# Nanobody variants against periplasmic monoheme cytochrome c553

Target, periplasmic monoheme cytochrome c553: MKKLLVLSTLACLSVSAFAADGATLYKKCAVCHGAKADKVYLNKVPALNTLTAAERLQYMKDYAAGKRNAYGQGAIMKINLKGLTEADFKAIEEYIESLKK

Starting nanobody (VHH), numbered sequentially along the chain: DVQLVESGGGLVQPGGSLRLSCAASGRTISTYDMGWFRQAPGKEREFIGAIDKDGSETYYAVSEKGRFTISRDNSKNTLYLQMNSLRPEDTAVYYCAALGGFRSGGRRYSEAYWGQGTLVTVSS

The predicted pose of the binder on its target:
Amino acid sequence: MKKLLVLSTLACLSVSAFAADGATLYKKCAVCHGAKADKVYLNKVPALNTLTAAERLQYMKDYAAGKRNAYGQGAIMKINLKGLTEADFKAIEEYIESLKK
Amino acid sequence: DVQLVESGGGLVQPGGSLRLSCAASGRTISTYDMGWFRQAPGKEREFIGAIDKDGSETYYAVSEKGRFTISRDNSKNTLYLQMNSLRPEDTAVYYCAALGGFRSGGRRYSEAYWGQGTLVTVSS
Repeated sequence: MKKLLVLSTLACLSVSAFAADGATLYKKCAVCHGAKADKVYLNKVPALNTLTAAERLQYMKDYAAGKRNAYGQGAIMKINLKGLTEADFKAIEEYIESLKK
Repeated sequence: DVQLVESGGGLVQPGGSLRLSCAASGRTISTYDMGWFRQAPGKEREFIGAIDKDGSETYYAVSEKGRFTISRDNSKNTLYLQMNSLRPEDTAVYYCAALGGFRSGGRRYSEAYWGQGTLVTVSS
């Protein structure tokens, strides 16, 4: 007779950890890109918040692989992305999206 | 905490050379990727190059075009920047940094640390 067993809470327990991880991962990026991802670095590197989400994610992958050297910044971007996974890149990108007004 | 103190700056003529040192204390730099940056008057801080924690890889900004060499001596807890063929546009305050970040797979963030800077003036 009693059949209402809703176990909807099992999948929700892990979501909040990824949001916190993006903010923490971004801390070193802020040195050049600004705390709100809105800084034009060296008057030539566009503010990250002017890029699309797809561009930010793809560019991080390309920098980490050594395949991108936009504005002569490939070297510093590669060392700053060293050791991060694609999940980490996604967390950073989502955090940057969250900083848009 | 890592404390970083740069030295070796000064006045040099165009075409000259300087070697900057960055002495670290508080903790060994052997677990940090290290970098050199500079800030020219009226400009923002610019990346020069970096070296990974064991010295096996170096990274240089394209703008230096092979004039600068980064090295480290972890036994002396010191980072170096050899600058050759100096030009007036190299005039800046030079900073060393212990680069922050996560270890691969780790969830602990290491903060970045900066030195106070050493002035390099290239002038005839």

All structures here, and all gains, losses and neutral effects, are computed rather than measured.

## Trial 1: p.Arg107Tyr

Applied to the starting binder, p.Arg107Tyr is predicted to be highly detrimental to binding. Arg107, in CDR3, forms salt bridges with target Asp21 and Asp88, whereas the tyrosine variant has no reliable pose. A neutral ring probably cannot replace a positive charge beside these acidic residues.

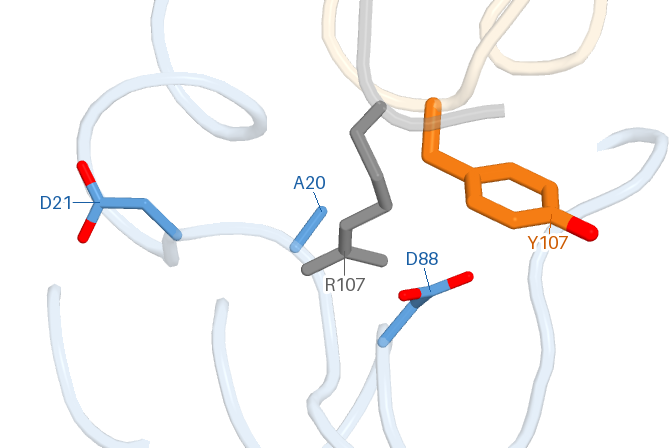
p.Arg107Tyr, with the old side chain in gray, the new one in orange, and target Ala20, Asp21 and Asp88 in blue. Here and below, any dashes link polar atoms that lie close in one sampled model; the text follows the consensus of the predictions, so the two can differ.

## Trial 2: p.Tyr59Ile

Introducing p.Tyr59Ile into the starting binder sharply decreases its predicted affinity. Tyr59 in CDR2 lies against target Ala75, Lys78 and Ile79, and with isoleucine the binder cannot be placed with confidence. The shorter, branched side chain may fail to cover this helical surface as a flat ring does.

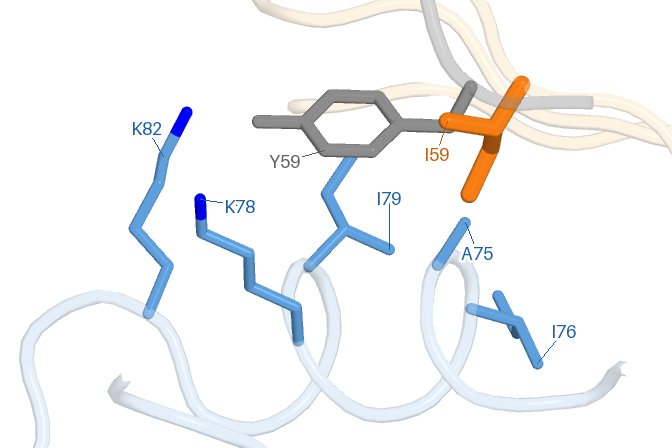
p.Tyr59Ile with target Ala75, Ile76, Lys78, Ile79 and Lys82.

## Trial 3: p.Phe102Gln

With p.Phe102Gln, the binder is expected to bind about as strongly as the starting design. Phe102 in CDR3 rests on target Thr24 and Leu25, while glutamine finds no lasting partner. Binder Glu46, Val62 and Tyr109 also lose contact with target Leu42, Gly72 and Thr24, respectively. The contacts do not explain why these losses cost so little. The mutation is not kept.

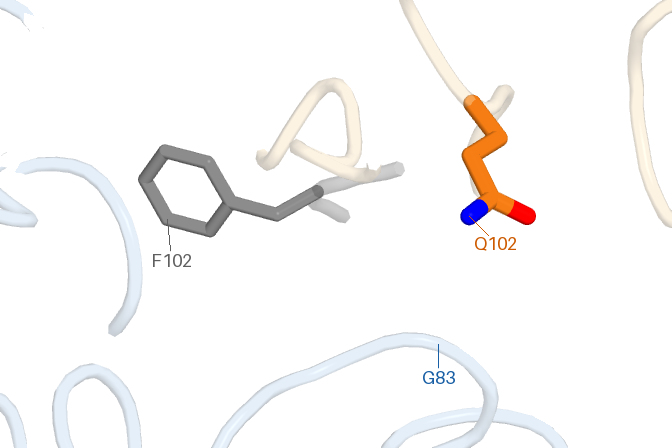
p.Phe102Gln with target Gly83, the old binder superimposed on the new pose.

## Trial 4: p.Gly100Glu

The mutation p.Gly100Glu is predicted to be very harmful to binding. Gly100 in CDR3 only grazes target Lys28. Although glutamate could in principle pair with that lysine, no dependable pose emerges. The loop may lack room for a side chain here, or need a backbone shape that favors glycine.

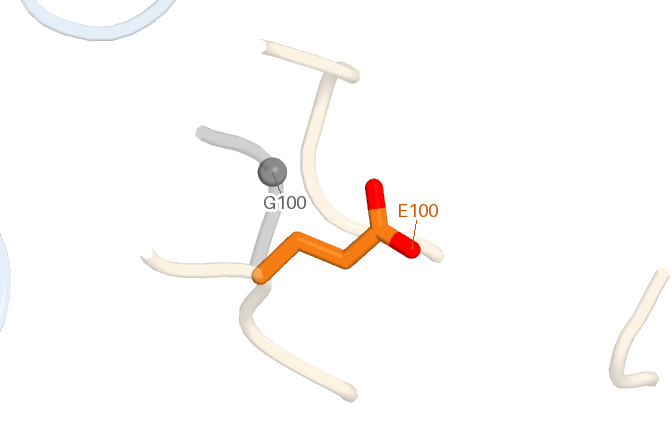
p.Gly100Glu, with no target residue near enough to be drawn.

## Trial 5: p.Gly100Trp

Introducing p.Gly100Trp decreases predicted affinity. Glycine's light contact with target Lys28 gives way to an uncertain binding mode. Since both an acidic and an aromatic replacement do worse, glycine's small size or flexibility probably matters. The starting binder remains the best design so far.

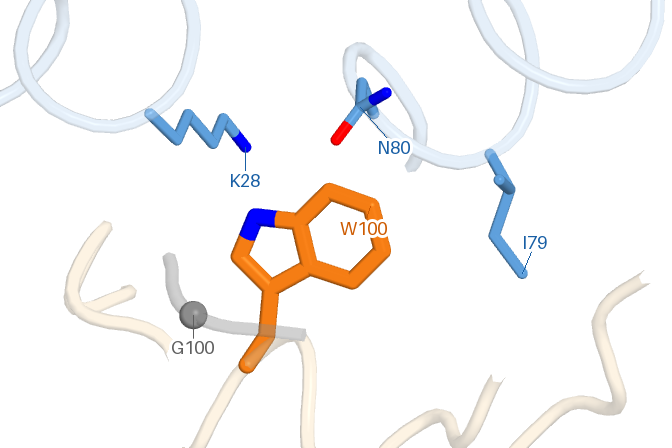
p.Gly100Trp with target Lys28, Ile79 and Asn80.

## Trial 6: p.Ala112Phe

With p.Ala112Phe, the binder is predicted to bind more strongly than the best design so far. Ala112 in CDR3 has no stable target contact, but phenylalanine reaches target Lys28 and Val31. The ring plausibly buries the valine and the hydrocarbon part of the lysine.

Nearby, binder Ser110 gains a backbone hydrogen bond with target Lys28, and binder Arg108 meets target Leu25 and takes over the salt bridge to target Asp88 from binder Arg107. Binder Asp33 loses its bridge to target Lys82, and binder Tyr109 leaves target Thr24. The mutation is carried forward.

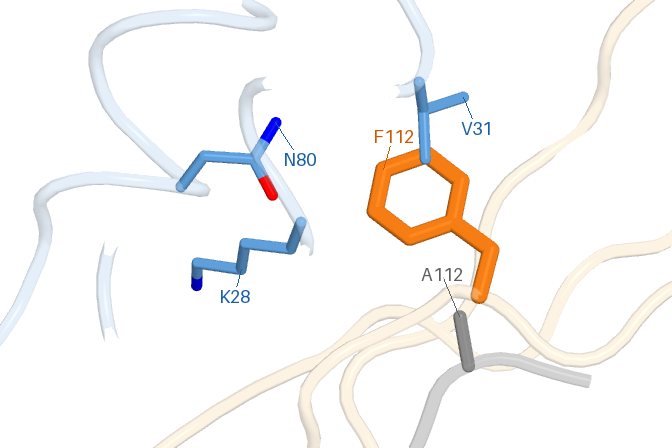
p.Ala112Phe with target Lys28, Val31 and Asn80.

## Trial 7: p.Tyr59Arg/p.Ser110Tyr

Applied to the Phe112 binder, p.Tyr59Arg/p.Ser110Tyr is predicted to be strongly detrimental. Beforehand, binder Tyr59 covers target Ala75, Lys78 and Ile79, and binder Ser110 pairs backbone to backbone with target Lys28. Afterward, there is no trustworthy pose. Charge repulsion at position 59 or crowding at 110 could be responsible, but the pair does not separate them.

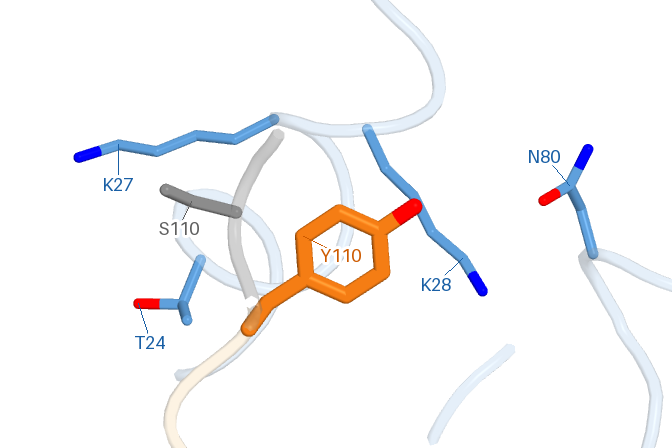
p.Ser110Tyr with target Thr24, Lys27, Lys28 and Asn80, the variant superimposed on the earlier design's pose.

## Trial 8: p.Arg108Gly

Introducing p.Arg108Gly leaves computed affinity about unchanged. Arg108 in CDR3 forms salt bridges with target Asp21 and Asp88 and leans on Leu25. Glycine does none of this, and binder Ser110 also loses its backbone bond to target Lys28. The arginine's contacts may only just repay the cost of ordering and desolvating it. Arg108 stays in the best design so far.

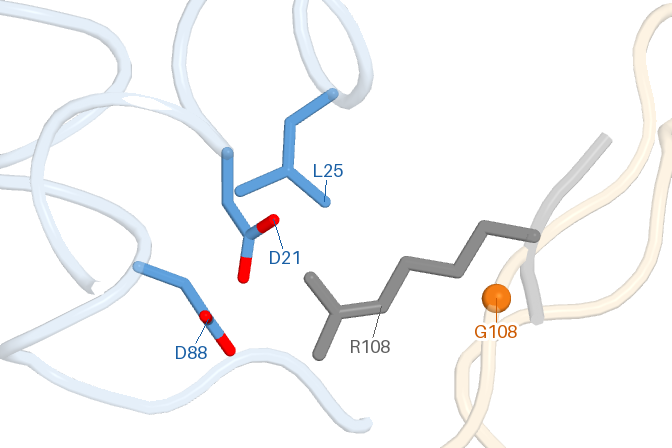
p.Arg108Gly with target Asp21, Leu25 and Asp88.

## Trial 9: p.Asp52Trp/p.Ser110Glu

With p.Asp52Trp/p.Ser110Glu, the binder is expected to bind far more weakly. Asp52 in CDR2 has a salt bridge to target Lys82, and binder Ser110 a backbone bond to target Lys28, but the variant's placement is unresolved. Tryptophan removes a complementary charge and glutamate may crowd a close backbone contact, so either could contribute.

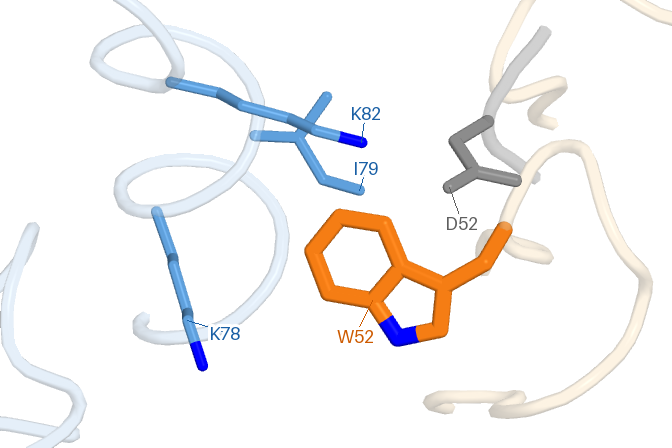
p.Asp52Trp with target Lys78, Ile79 and Lys82.

## Trial 10: p.Asp33Val

The mutation p.Asp33Val is predicted to be detrimental to binding. Both side chains at this CDR1 position touch target Ile79, so the differences lie elsewhere. Binder Trp114 gains contact with target Val31, but binder Leu99 and Phe102 come away from target Ile79 and Leu25, and binder Gly100 loses a backbone hydrogen bond to target Lys28. Aspartate may help position CDR3, and it is retained.

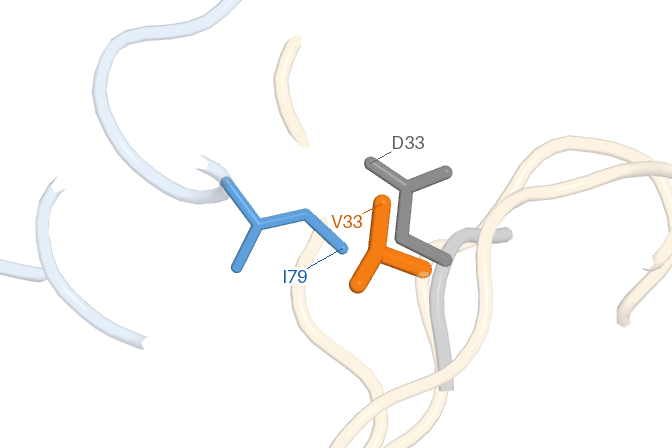
p.Asp33Val with target Ile79.

## Trial 11: p.Gly101Val/p.Arg108Gly

Introducing p.Gly101Val/p.Arg108Gly increases predicted affinity. In CDR3, Gly101 merely brushes target Lys28, whereas valine settles against target Leu84. Binder position 108 trades its contacts with target Asp21, Leu25 and Asp88 for a backbone hydrogen bond to target Thr24. Binder Arg103 now engages target Gly83 and Asp88, and binder Tyr109 returns to target Thr24, while some framework contacts with target Tyr41 and Leu42 disappear.

Because p.Arg108Gly alone is neutral, the hydrophobic valine probably drives the gain, though it may rely on the added flexibility. Both mutations are carried forward.

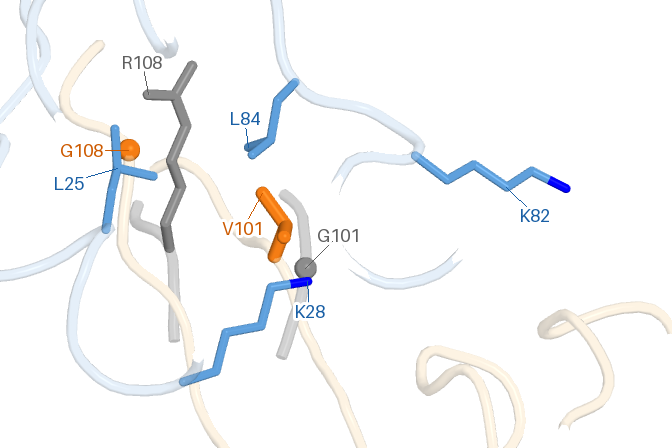
p.Gly101Val/p.Arg108Gly with target Leu25, Lys28, Lys82 and Leu84, the old binder superimposed on the new pose.

## Trial 12: p.Val101Thr

With p.Val101Thr, the binder is predicted to bind more weakly than the best design so far. Threonine resembles valine in shape, but hydrogen-bonds to target Lys28 instead of resting on Leu84. Binder Arg103 and Tyr109 also lose their contacts with target Gly83 and Thr24. Nonpolar packing appears more valuable here than the new polar bond.

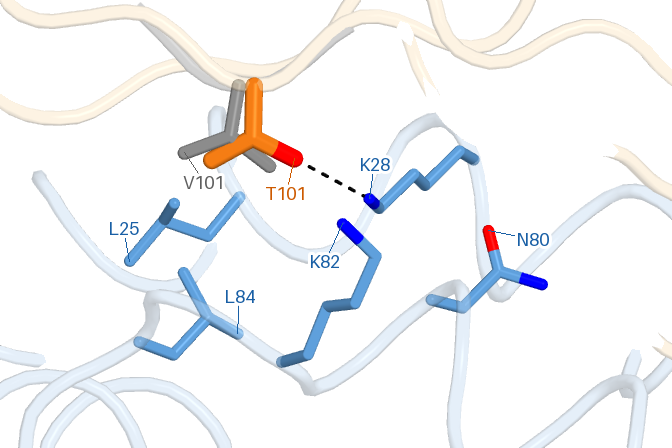
p.Val101Thr with target Leu25, Lys28, Asn80, Lys82 and Leu84.

## Trial 13: p.Tyr59Lys

Applied to the best design so far, p.Tyr59Lys is predicted to be severely detrimental. Binder Tyr59 sits on target Lys78 and Ile79, while the lysine variant yields no convincing complex. As with isoleucine, losing the ring is a likely cause, here perhaps compounded by repulsion from target Lys78 and Lys82.

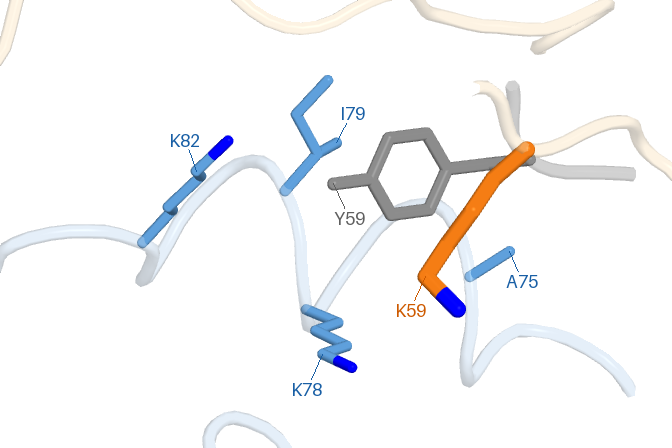
p.Tyr59Lys with target Ala75, Lys78, Ile79 and Lys82.

## Trial 14: p.Ser110Gly/p.Phe112Ile

Introducing p.Ser110Gly/p.Phe112Ile greatly decreases modelled affinity. By this stage, binder Ser110 nestles against the target helix, hydrogen-bonding to the backbone of Thr24, Leu25 and Lys28. Glycine offers only a backbone bond with target Lys28. Binder Ile112 still touches target Lys28 and Val31, though without a broad aromatic face. Binder Glu57 and Gly108 lose their links to target Lys82 and Thr24. This trial alone cannot assign the loss to either mutation.

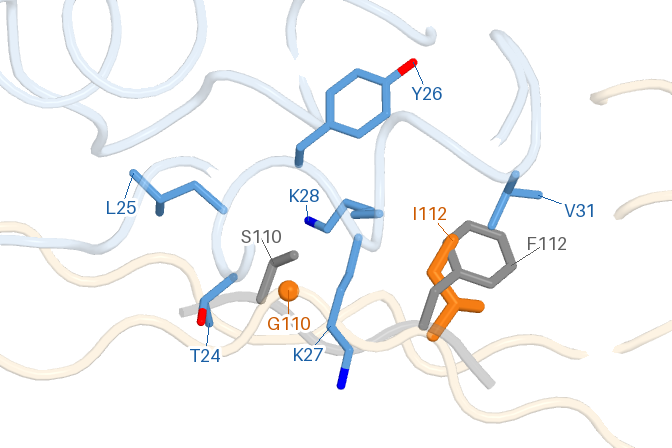
p.Ser110Gly/p.Phe112Ile with target Thr24 through Lys28 and Val31.

## Trial 15: p.Ser110Leu

With p.Ser110Leu, the binder is expected to bind much more weakly. Serine's hydrogen bonds to target Thr24, Leu25 and Lys28 give way to a complex that cannot be modelled reliably. Leucine is probably too large for a site so near the target backbone, which also fits the paired trials with tyrosine and glutamate.

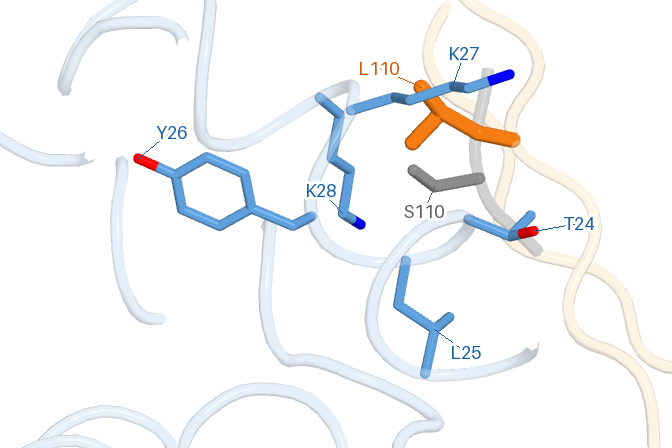
p.Ser110Leu with target Thr24 through Lys28.

## Trial 16: p.Leu99Phe

The mutation p.Leu99Phe is predicted to be beneficial for binding. Leu99 in CDR3 scarcely reaches target Asn80, whereas phenylalanine presses against both Ile79 and Asn80, presumably filling space that leucine leaves open. Binder Tyr59 adds contact with target Lys82, and binder Arg103 loses its hydrogen bond to target Gly83. The mutation is carried forward.

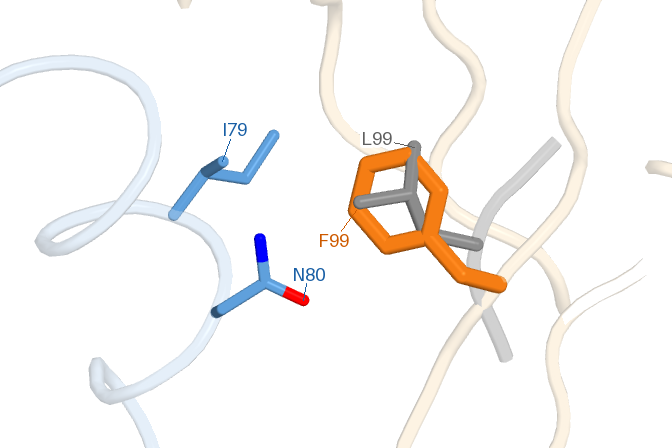
p.Leu99Phe with target Ile79 and Asn80.

## Trial 17: p.Tyr59Phe/p.Ser110Gly

Introducing p.Tyr59Phe/p.Ser110Gly leaves predicted affinity about the same. Binder Phe59 keeps tyrosine's contacts with target Ala75, Lys78, Ile79 and Lys82, suggesting that the ring matters more than the hydroxyl. Binder Gly110 retains only the backbone bond with target Thr24, but new contacts may compensate, including a salt bridge from binder Glu57 to target Lys78. Glycine's tolerance here points toward Ile112 as the main problem in trial 14. Neither mutation is kept.

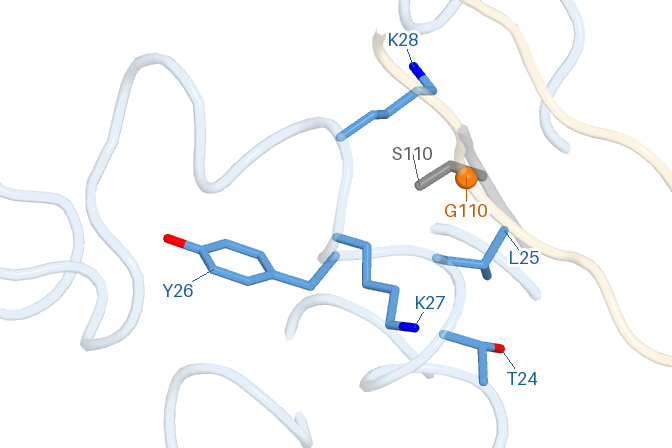
p.Ser110Gly with target Thr24 through Lys28.

## Trial 18: p.Arg103Gly/p.Arg107Leu

With p.Arg103Gly/p.Arg107Leu, the binder is predicted to bind more weakly than the best design so far. In CDR3, Arg103 pairs with target Asp88 and Arg107 with target Asp21, and neither replacement holds a target contact. The salt bridge from binder Asp52 to target Lys82 also disappears. Lost charge pairing is the likely cause, although each arginine's share is unknown.

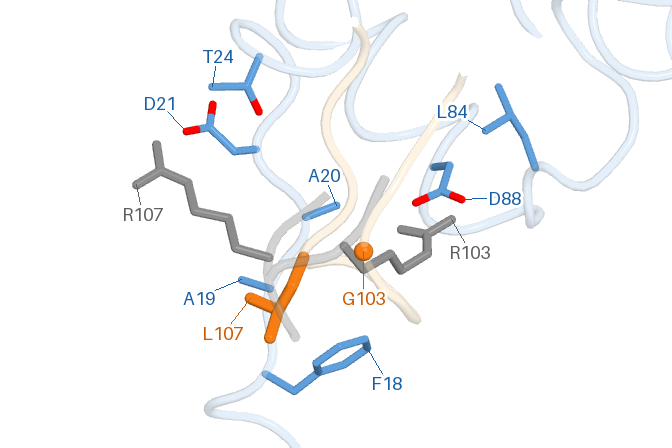
p.Arg103Gly/p.Arg107Leu with target residues including Asp21, Thr24, Leu84 and Asp88.

## Trial 19: p.Phe112Leu

Applied to the best design so far, p.Phe112Leu is predicted to be highly detrimental. Phenylalanine spans target Lys28 and Val31, but leucine reaches only Lys28. Binder Tyr59, Phe99 and Tyr109 lose contact with target Lys82, Asn80 and Thr24, respectively, while the framework gains contacts. The ring may therefore help seat the whole binder, and Phe112 stays.

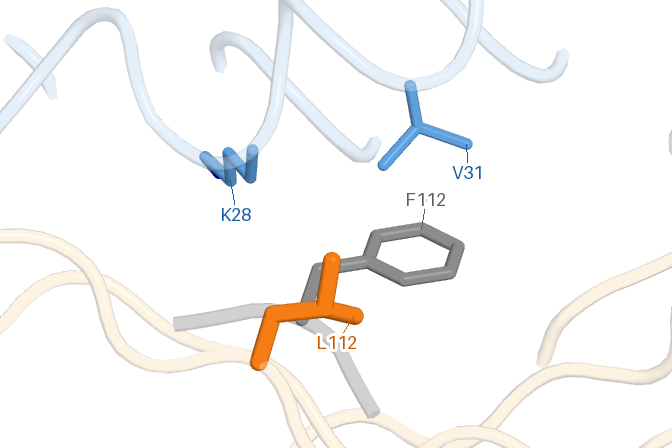
p.Phe112Leu with target Lys28 and Val31.

## The resulting design

The best design overall comes from trial 16 and carries p.Leu99Phe/p.Gly101Val/p.Arg108Gly/p.Ala112Phe. It is predicted to bind far more strongly than the starting nanobody, and its interface is modelled with confidence.

Final sequence: DVQLVESGGGLVQPGGSLRLSCAASGRTISTYDMGWFRQAPGKEREFIGAIDKDGSETYYAVSEKGRFTISRDNSKNTLYLQMNSLRPEDTAVYYCAAFGVFRSGGRGYSEFYWGQGTLVTVSS

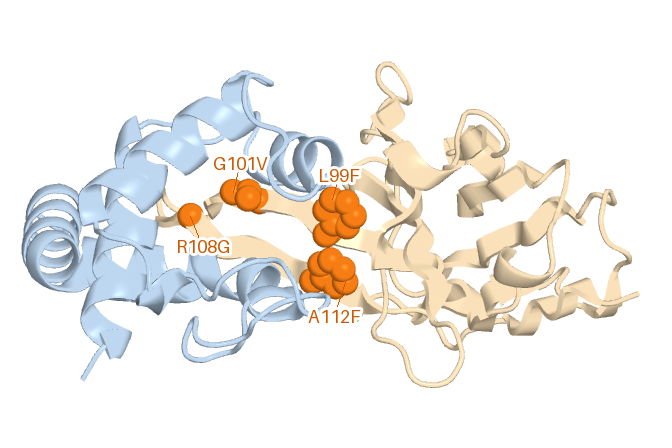
The final complex, with the target in pale blue, the binder in pale orange and side chains that differ from the start as orange spheres.

## What this target wants from a binder

The predictions favor aromatic rings against the target's helices: binder Phe112 on target Lys28 and Val31, binder Phe99 on target Ile79 and Asn80, and tyrosine or phenylalanine at binder position 59 across target Ala75, Lys78, Ile79 and Lys82. At binder position 101, they favor nonpolar valine against target Leu84.

Complementary charges surround this packing, with binder Arg107, Arg103 and Asp52 facing target Asp21, Asp88 and Lys82, respectively. Of these, only Arg107 is tested alone. Framework Glu44, Arg45 and Phe47 also contact the target but are never varied.

The predictions favor small residues where CDR3 runs close to the target: glycine at 100 and serine at 110, where glycine is tolerated in one pairing. They argue against larger side chains at those two positions, nonaromatic residues at 59 or 112, threonine at 101, valine at 33, and removing the positive charge at 107.